User: The target is a DUF306 domain-containing protein from Fibrisoma, possibly just one domain of it: MIRIVTMIALALTFLACEPKQEEAVPAYIDKLTGEWQLVDPSSPYVVTLRIGERIPSGYALSGSAPVNTYLGTVADPGLIFTSEKFPFLVRDLANTEIAGPAEAMQVEQSYFVNLRAAYRYELTNQNRLRLYYRAAPEGVYVYERK

The starting design is a 64-residue minibinder: QPVSKESVERLKKLLEQMVEEHNEEYPDIPLRVDPSDDSDNEYSYLSLISMIKLFMQEVKEKQQ

Folding the sequences together gives this model.
Amino acid sequence: MIRIVTMIALALTFLACEPKQEEAVPAYIDKLTGEWQLVDPSSPYVVTLRIGERIPSGYALSGSAPVNTYLGTVADPGLIFTSEKFPFLVRDLANTEIAGPAEAMQVEQSYFVNLRAAYRYELTNQNRLRLYYRAAPEGVYVYERK
Amino acid sequence: QPVSKESVERLKKLLEQMVEEHNEEYPDIPLRVDPSDDSDNEYSYLSLISMIKLFMQEVKEKQQ
Repeated sequence: MIRIVTMIALALTFLACEPKQEEAVPAYIDKLTGEWQLVDPSSPYVVTLRIGERIPSGYALSGSAPVNTYLGTVADPGLIFTSEKFPFLVRDLANTEIAGPAEAMQVEQSYFVNLRAAYRYELTNQNRLRLYYRAAPEGVYVYERK
Repeated sequence: QPVSKESVERLKKLLEQMVEEHNEEYPDIPLRVDPSDDSDNEYSYLSLISMIKLFMQEVKEKQQ
């Protein structure tokens, strides 16, 4: 009797912890301008992403991976045919190829593969960016504004 | 607004030349360029060329 009541009370506690649903703020890609630092997944490396000014093919993209720097473009949403409300499409990417420690290079290679597979984003409270990618496996990068 | 194939090809060759020249002069900081699968877009190449020129200027300043 007492043990059954205890289990029910614990279950009710979990049911009372409903996730809060905040209405997503509509965010155009120009709201992403500035510098961002990757915070999830966590790692010992500083990984950054900068969205720059509008350029002919969309927006400038740059940053630091664990070892190398990178630069490229994010497509203008108005020039792509997509059902995503907030699309994020890396069109072109260039990076330096300086050699580094094997662990750092593996994290970097995964970062570039996943970044090129990005397809949408979410911006919360203007300081947290979630970048969704369809690689193998699928996942999410979470950045905080610097 | 259709973009001529000749214009895209010229920009592609220019980009390849810029990267090759950079990699010969600065073999310790080589560049790799991966255009998108549908890089028939003149604006994509122009934008990439512009950003790579800025990067190369930064490398030149740091090496001298």

Where do they meet?

Advisor: A binder loop runs along target residues R91 to I98, forming backbone hydrogen bonds, and reaches the target's R116. The binder's second helix covers the target's P56, S57, L71 to T73, D92 and T96. All structures and effects of mutations here are inferred from computation, not measured.

User: The binder's L54, in the second helix, has no steady target contact. Could L54K weaken the interaction?

Advisor: Unlikely; it is predicted to strengthen it. K54 forms a salt bridge with the target's E53, so an idle position probably gains a useful charge pair. This variant becomes the parent sequence, against which mutations are compared.

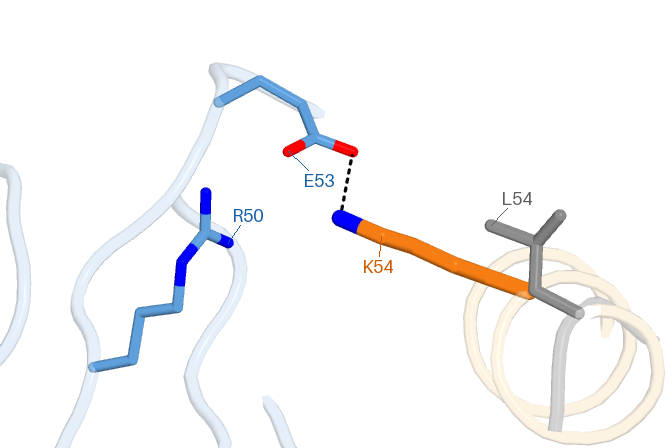
L54K near target R50 and E53, with the old side chain gray, the new one orange and target residues blue. These views use one predicted model apiece and draw its polar contacts as dashes; only those that persist from model to model count as bonds in the text.

User: L48, in the same helix, rests against the target's D92. What would you expect from L48E?

Advisor: Expect much weaker binding, with no reliable placement of the binder. Glutamate probably repels the negatively charged D92. L48 stays.

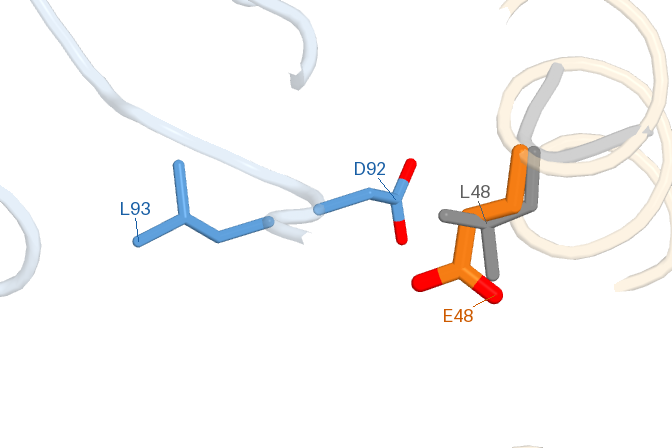
L48E beside target D92 and L93, overlaid on the parent's pose.

User: The helix's M51 lies on the target's L71, G72 and T73. What consequence does M51E have?

Advisor: Predicted binding becomes far weaker, and the binder's position is uncertain. Burying a charge against this largely nonpolar patch is probably costly, so M51 stays.

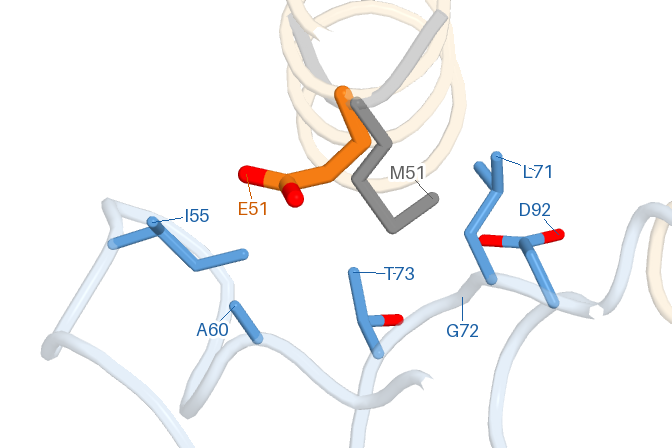
M51E among target I55, A60, L71, G72, T73 and D92.

User: In the binder's loop, R32 makes a backbone hydrogen bond with the target's N95 and leans on N95 and E97. Could R32M weaken the interaction?

Advisor: Yes, it likely weakens it greatly, leaving no dependable model of the complex. Methionine retains length but lacks positive charge, which may matter beside the acidic E97. R32 stays.

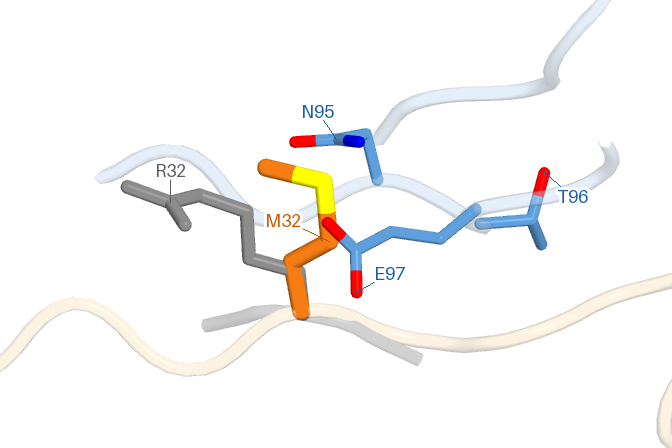
R32M near target N95, T96 and E97, overlaid on the parent's pose.

User: I52, in the helix, only grazes the target's L71. What would you expect from I52P?

Advisor: Expect far weaker binding, with no settled pose. Proline lacks the backbone hydrogen a helix needs and probably distorts the stretch carrying the binder's M51 and F55. It is dropped.

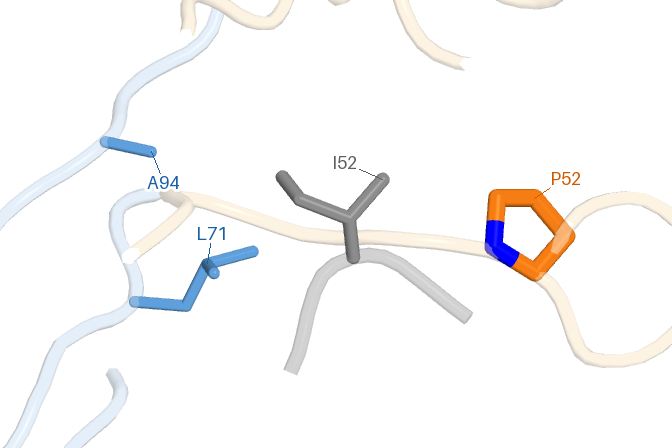
I52P near target L71 and A94, overlaid on the parent's pose.

User: What consequence does R32K have, given arginine's contacts with the target's N95 and E97?

Advisor: Essentially none; predicted binding is about the same. Lysine keeps the backbone bond to N95 and the contact with E97, consistent with positive charge being what counts. The parent sequence retains arginine.

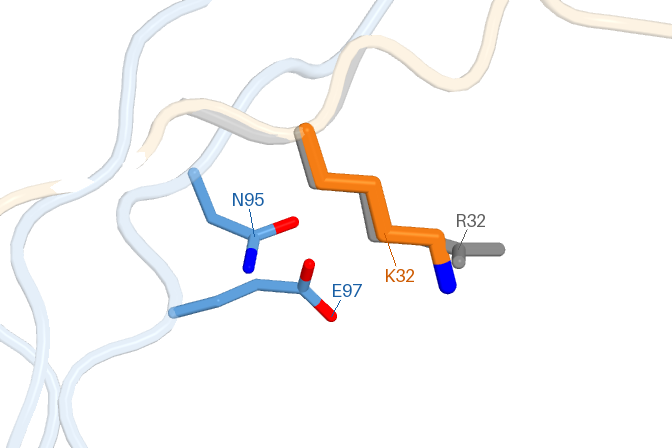
R32K beside target N95 and E97.

User: The loop's S36 hydrogen-bonds to the backbone of the target's R91, D38 brushes R91, and the helix's S44 brushes the target's D92. Could S36T, D38G and S44A together weaken the interaction?

Advisor: Yes, they likely weaken it severely, and no trustworthy pose emerges. Threonine may crowd the loop, glycine may loosen it, and alanine removes a hydroxyl, but these effects cannot be separated. None is kept.

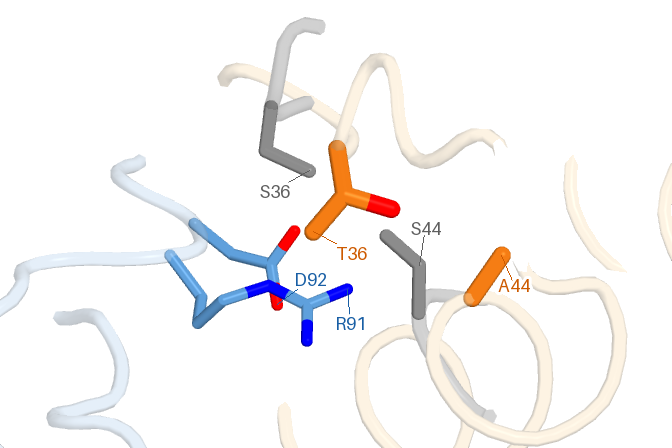
S36T and S44A near target R91 and D92, overlaid on the parent's pose.

User: What would you expect from R32S, replacing the arginine that lies along the target's N95 and E97?

Advisor: Expect much weaker binding, with the binder's placement unresolved. Serine could still make the backbone bond, so the lost charge and reach are likelier causes. It is discarded.

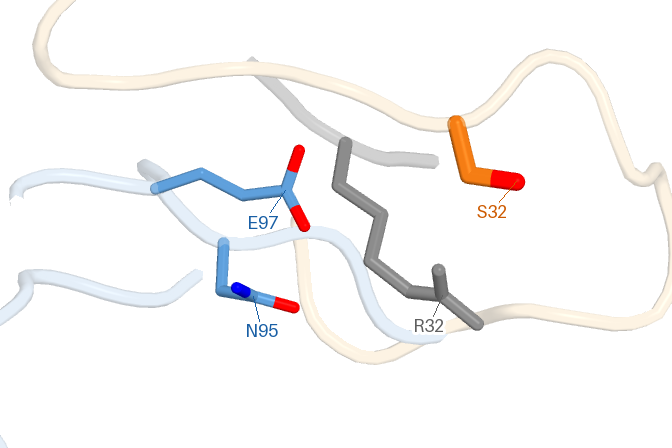
R32S near target N95 and E97, overlaid on the parent's pose.

User: What consequence does R32Q have at that same contact with N95 and E97?

Advisor: Predicted binding becomes far weaker, again without a reliable pose. Even a fairly long polar side chain falls short, pointing to the charge that arginine and lysine share. R32 stays.

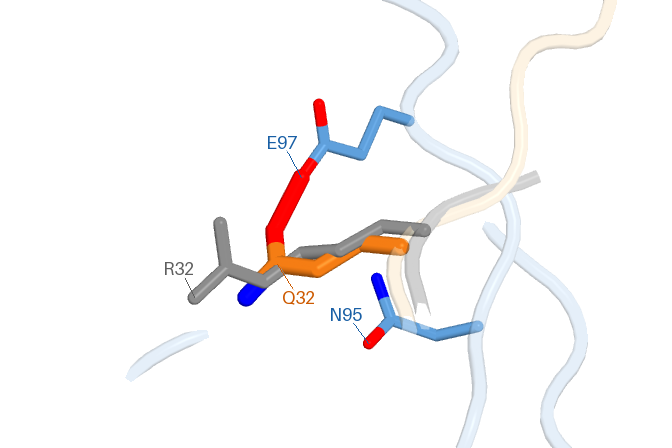
R32Q beside target N95 and E97.

User: In the loop, P30 makes a backbone bond with the target's E97. D34 makes one with the target's L93 and a salt bridge with its R116, while D38 skims its R91. Could P30G, D34N and D38Y weaken the interaction?

Advisor: Yes, together they likely weaken it greatly, leaving the pose undetermined. A floppier loop and two fewer negative charges near target arginines could both contribute, though no single mutation can be blamed. All are dropped.

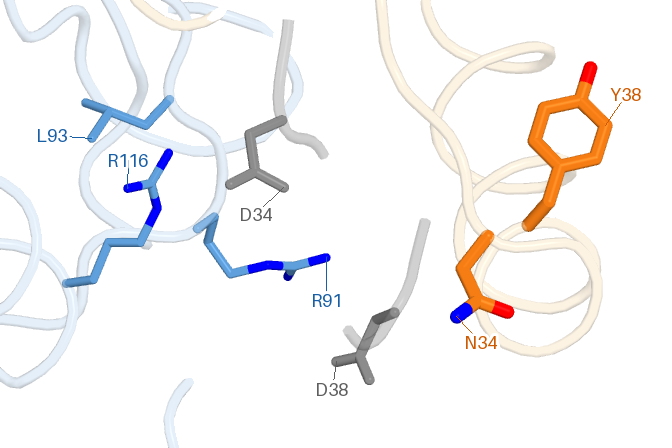
D34N and D38Y near target R91, L93 and R116, overlaid on the parent's pose.

User: The helix's S50 has no consistent target contact. What would you expect from S50I?

Advisor: Expect much stronger binding. I50 settles against the target's P56, as does the binder's L46, while M51 trades the target's G72 and T73 for A60. The binder's S36 also shifts a hydrogen bond from the target's R91 backbone to that of D92. Covering the proline ring with nonpolar side chains probably drives the gain. This becomes the parent sequence, with K54 and I50.

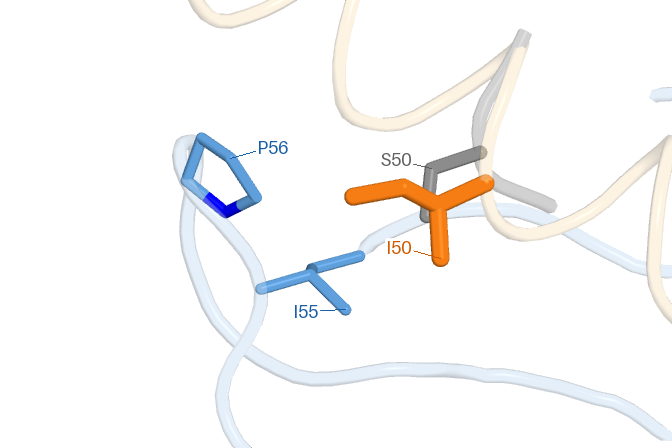
S50I beside target I55 and P56.

User: The helix's S44 lightly touches the target's S57 and D92. What consequence does S44G have?

Advisor: Predicted binding becomes weaker. Glycine keeps those slight contacts, but the binder's S36 loses its bond to the D92 backbone and D38 loses a salt bridge with the target's R91. Glycine may destabilize the helix and unsettle the neighboring loop. S44 stays.

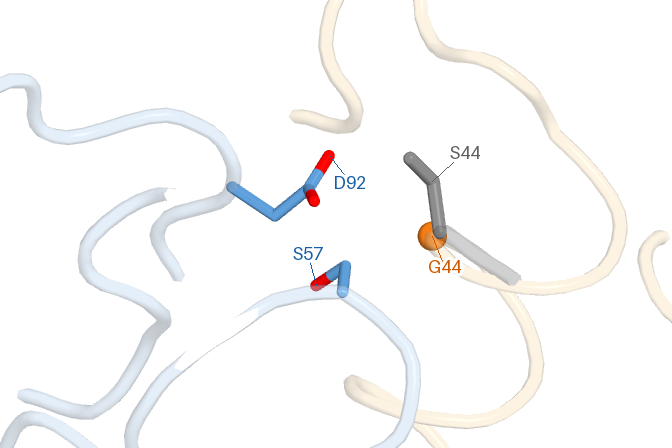
S44G near target S57 and D92.

User: The loop's D34 has its backbone bond with the target's L93 and salt bridge with R116. Could D34V weaken the interaction?

Advisor: Yes, it likely does. Valine keeps the L93 bond, touches R116 and hydrogen-bonds to it through the backbone. However, the salt bridge goes, as do the binder's S36 bonds to the target's D92, which may outweigh the new contacts. It is not kept.

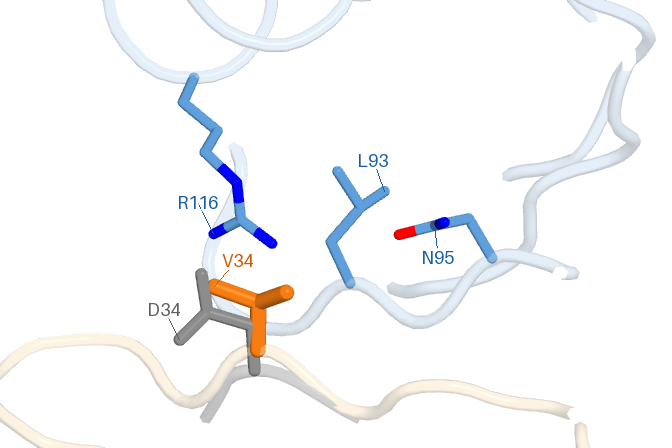
D34V near target L93, N95 and R116.

User: What would you expect from D34M, replacing that same partner of L93 and R116?

Advisor: Expect weaker binding, probably. Methionine reaches the target's L93, F112 and R116, and the binder's R32 and P35 gain polar contacts. Yet the R116 salt bridge disappears, the binder's V33 leaves the target's A94, and S36 loses its bond to the D92 backbone. Extra contacts apparently do not repay disturbing the loop. D34 stays.

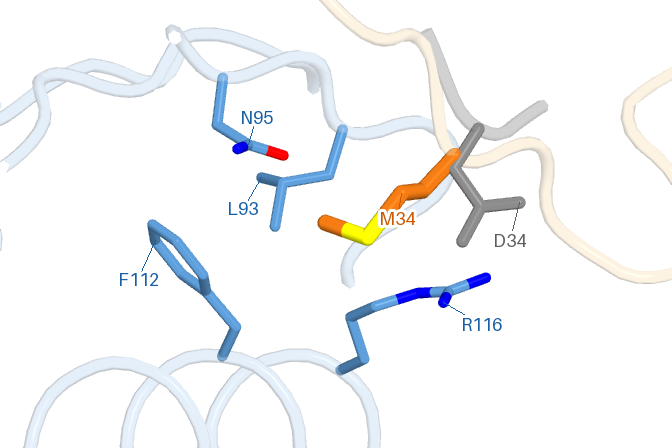
D34M among target L93, N95, F112 and R116.

User: What consequence does L48F have, where leucine meets the target's D92?

Advisor: Predicted binding becomes weaker. Phenylalanine still contacts D92, but the binder's S36 and S39 lose hydrogen bonds to that residue, and L46 leaves the target's P56. The ring may be too bulky here, so L48 stays.

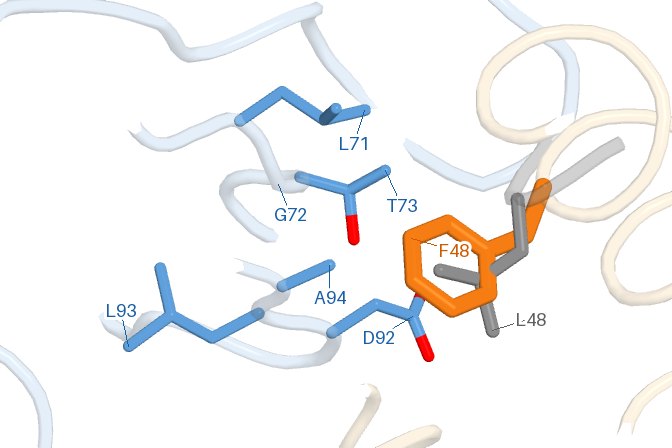
L48F among target L71, G72, T73, D92, L93 and A94.

User: The loop's D28 grazes the target's I98, R32 meets its N95 and E97, and the helix's Y43 rests on its P56 and S57. Could D28R, R32E and Y43M weaken the interaction?

Advisor: Yes, they likely weaken it sharply, with no credible pose remaining. R32E is the natural suspect, since it puts a negative charge beside E97, but this variant does not isolate it. None is carried forward.

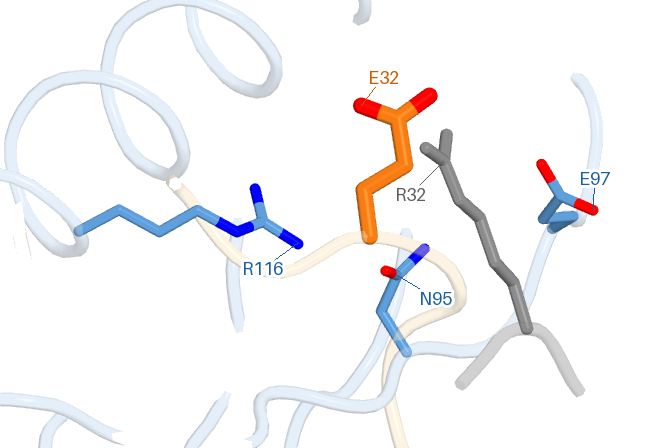
R32E near target N95, E97 and R116, overlaid on the parent's pose.

User: What would you expect from D34E, lengthening the acid that pairs with the target's R116 and bonds to L93?

Advisor: Expect weaker binding, although both interactions survive. The binder's S36 switches a hydrogen bond from the target's D92 backbone to that of R91. Charge alone seems insufficient, and loop geometry may matter more. The parent sequence is unchanged.

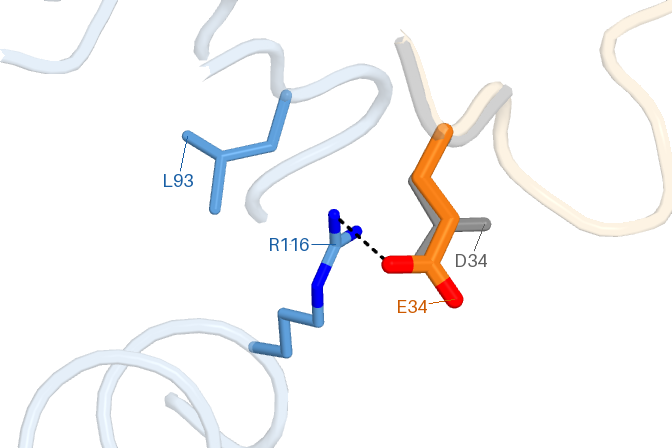
D34E beside target L93 and R116.

User: D34 meets the target's L93 and R116, Y43 its P56 and S57, and L48 its D92. What consequence do D34P, Y43L and L48Q have together?

Advisor: Predicted binding becomes stronger. L43 and Q48 keep their predecessors' contacts, while P34 only skims the target's L93, A94 and R116, giving up the backbone bond and salt bridge. The binder's S36 swaps its earlier D92 bonds for a side-chain one, S39 loses its D92 bond, D37 meets the target's R91, and R32 comes near the like-charged R116.

These contacts do not clearly explain the gain. Proline might stiffen the loop and neutral glutamine might suit D92, but neither can be credited alone. All three enter the parent sequence.

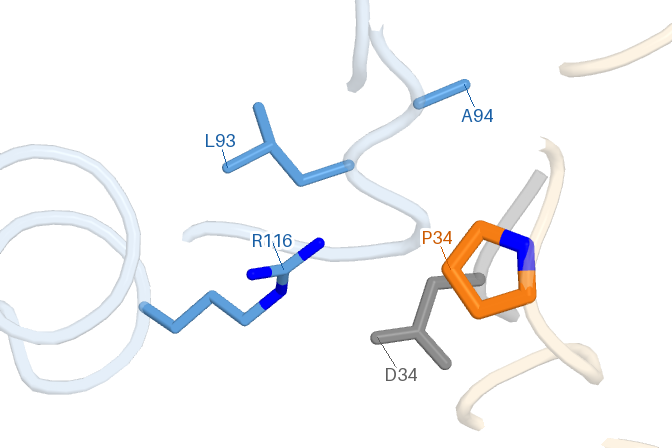
D34P near target L93, A94 and R116.

User: The helix's F55 lies against the target's L71 and T96. Could F55N weaken the interaction?

Advisor: Yes, it likely weakens it greatly, and the binder has no well-defined position. Small, polar asparagine probably cannot replace the ring's nonpolar cover. F55 stays.

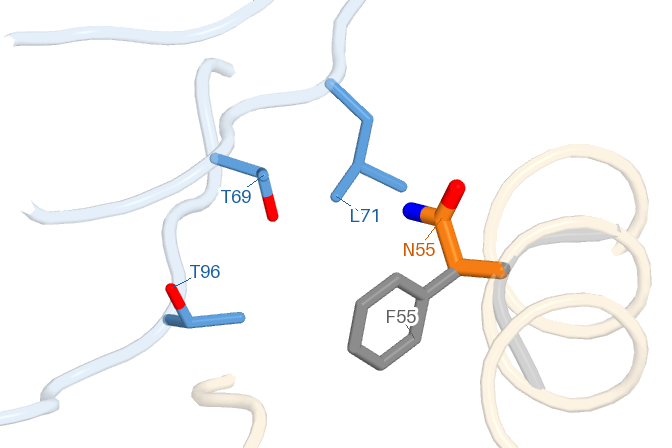
F55N near target T69, L71 and T96, overlaid on the parent's pose.

User: Which design is best overall?

Advisor: The one carrying D34P, Y43L, L48Q, S50I and L54K, which has a confidently modelled interface and is predicted to bind far better than the start: QPVSKESVERLKKLLEQMVEEHNEEYPDIPLRVPPSDDSDNELSYLSQIIMIKKFMQEVKEKQQ

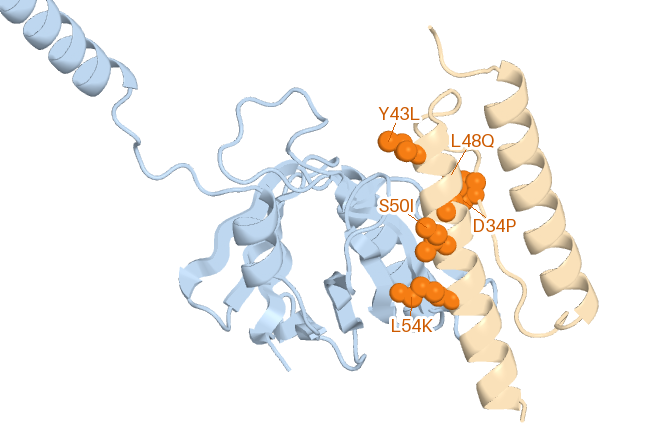
The final complex, with the target pale blue, the binder pale orange and side chains that differ from the start as orange spheres.

User: What does this target want from a binder?

Advisor: The predictions favor nonpolar helix side chains: I50, alongside L43 and L46, over the target's P56; M51 against its I55, A60 and L71; and F55 against its L71 and T96. They also favor K54 opposite the target's E53, and arginine or lysine at binder position 32 beside its E97. In the best model, the binder's P30 and R32 make backbone bonds with the target's E97 and N95, its S36 and D37 bond to the target's D92, and its S47 bonds to the target's S57.

They disfavor an acid at binder positions 48 or 51, an aromatic ring at 48, a small polar residue at 55, an uncharged residue at 32, and helix breakers at 44 or 52. At 34, valine, methionine and glutamate all fare worse than aspartate, while proline is supported only together with L43 and Q48.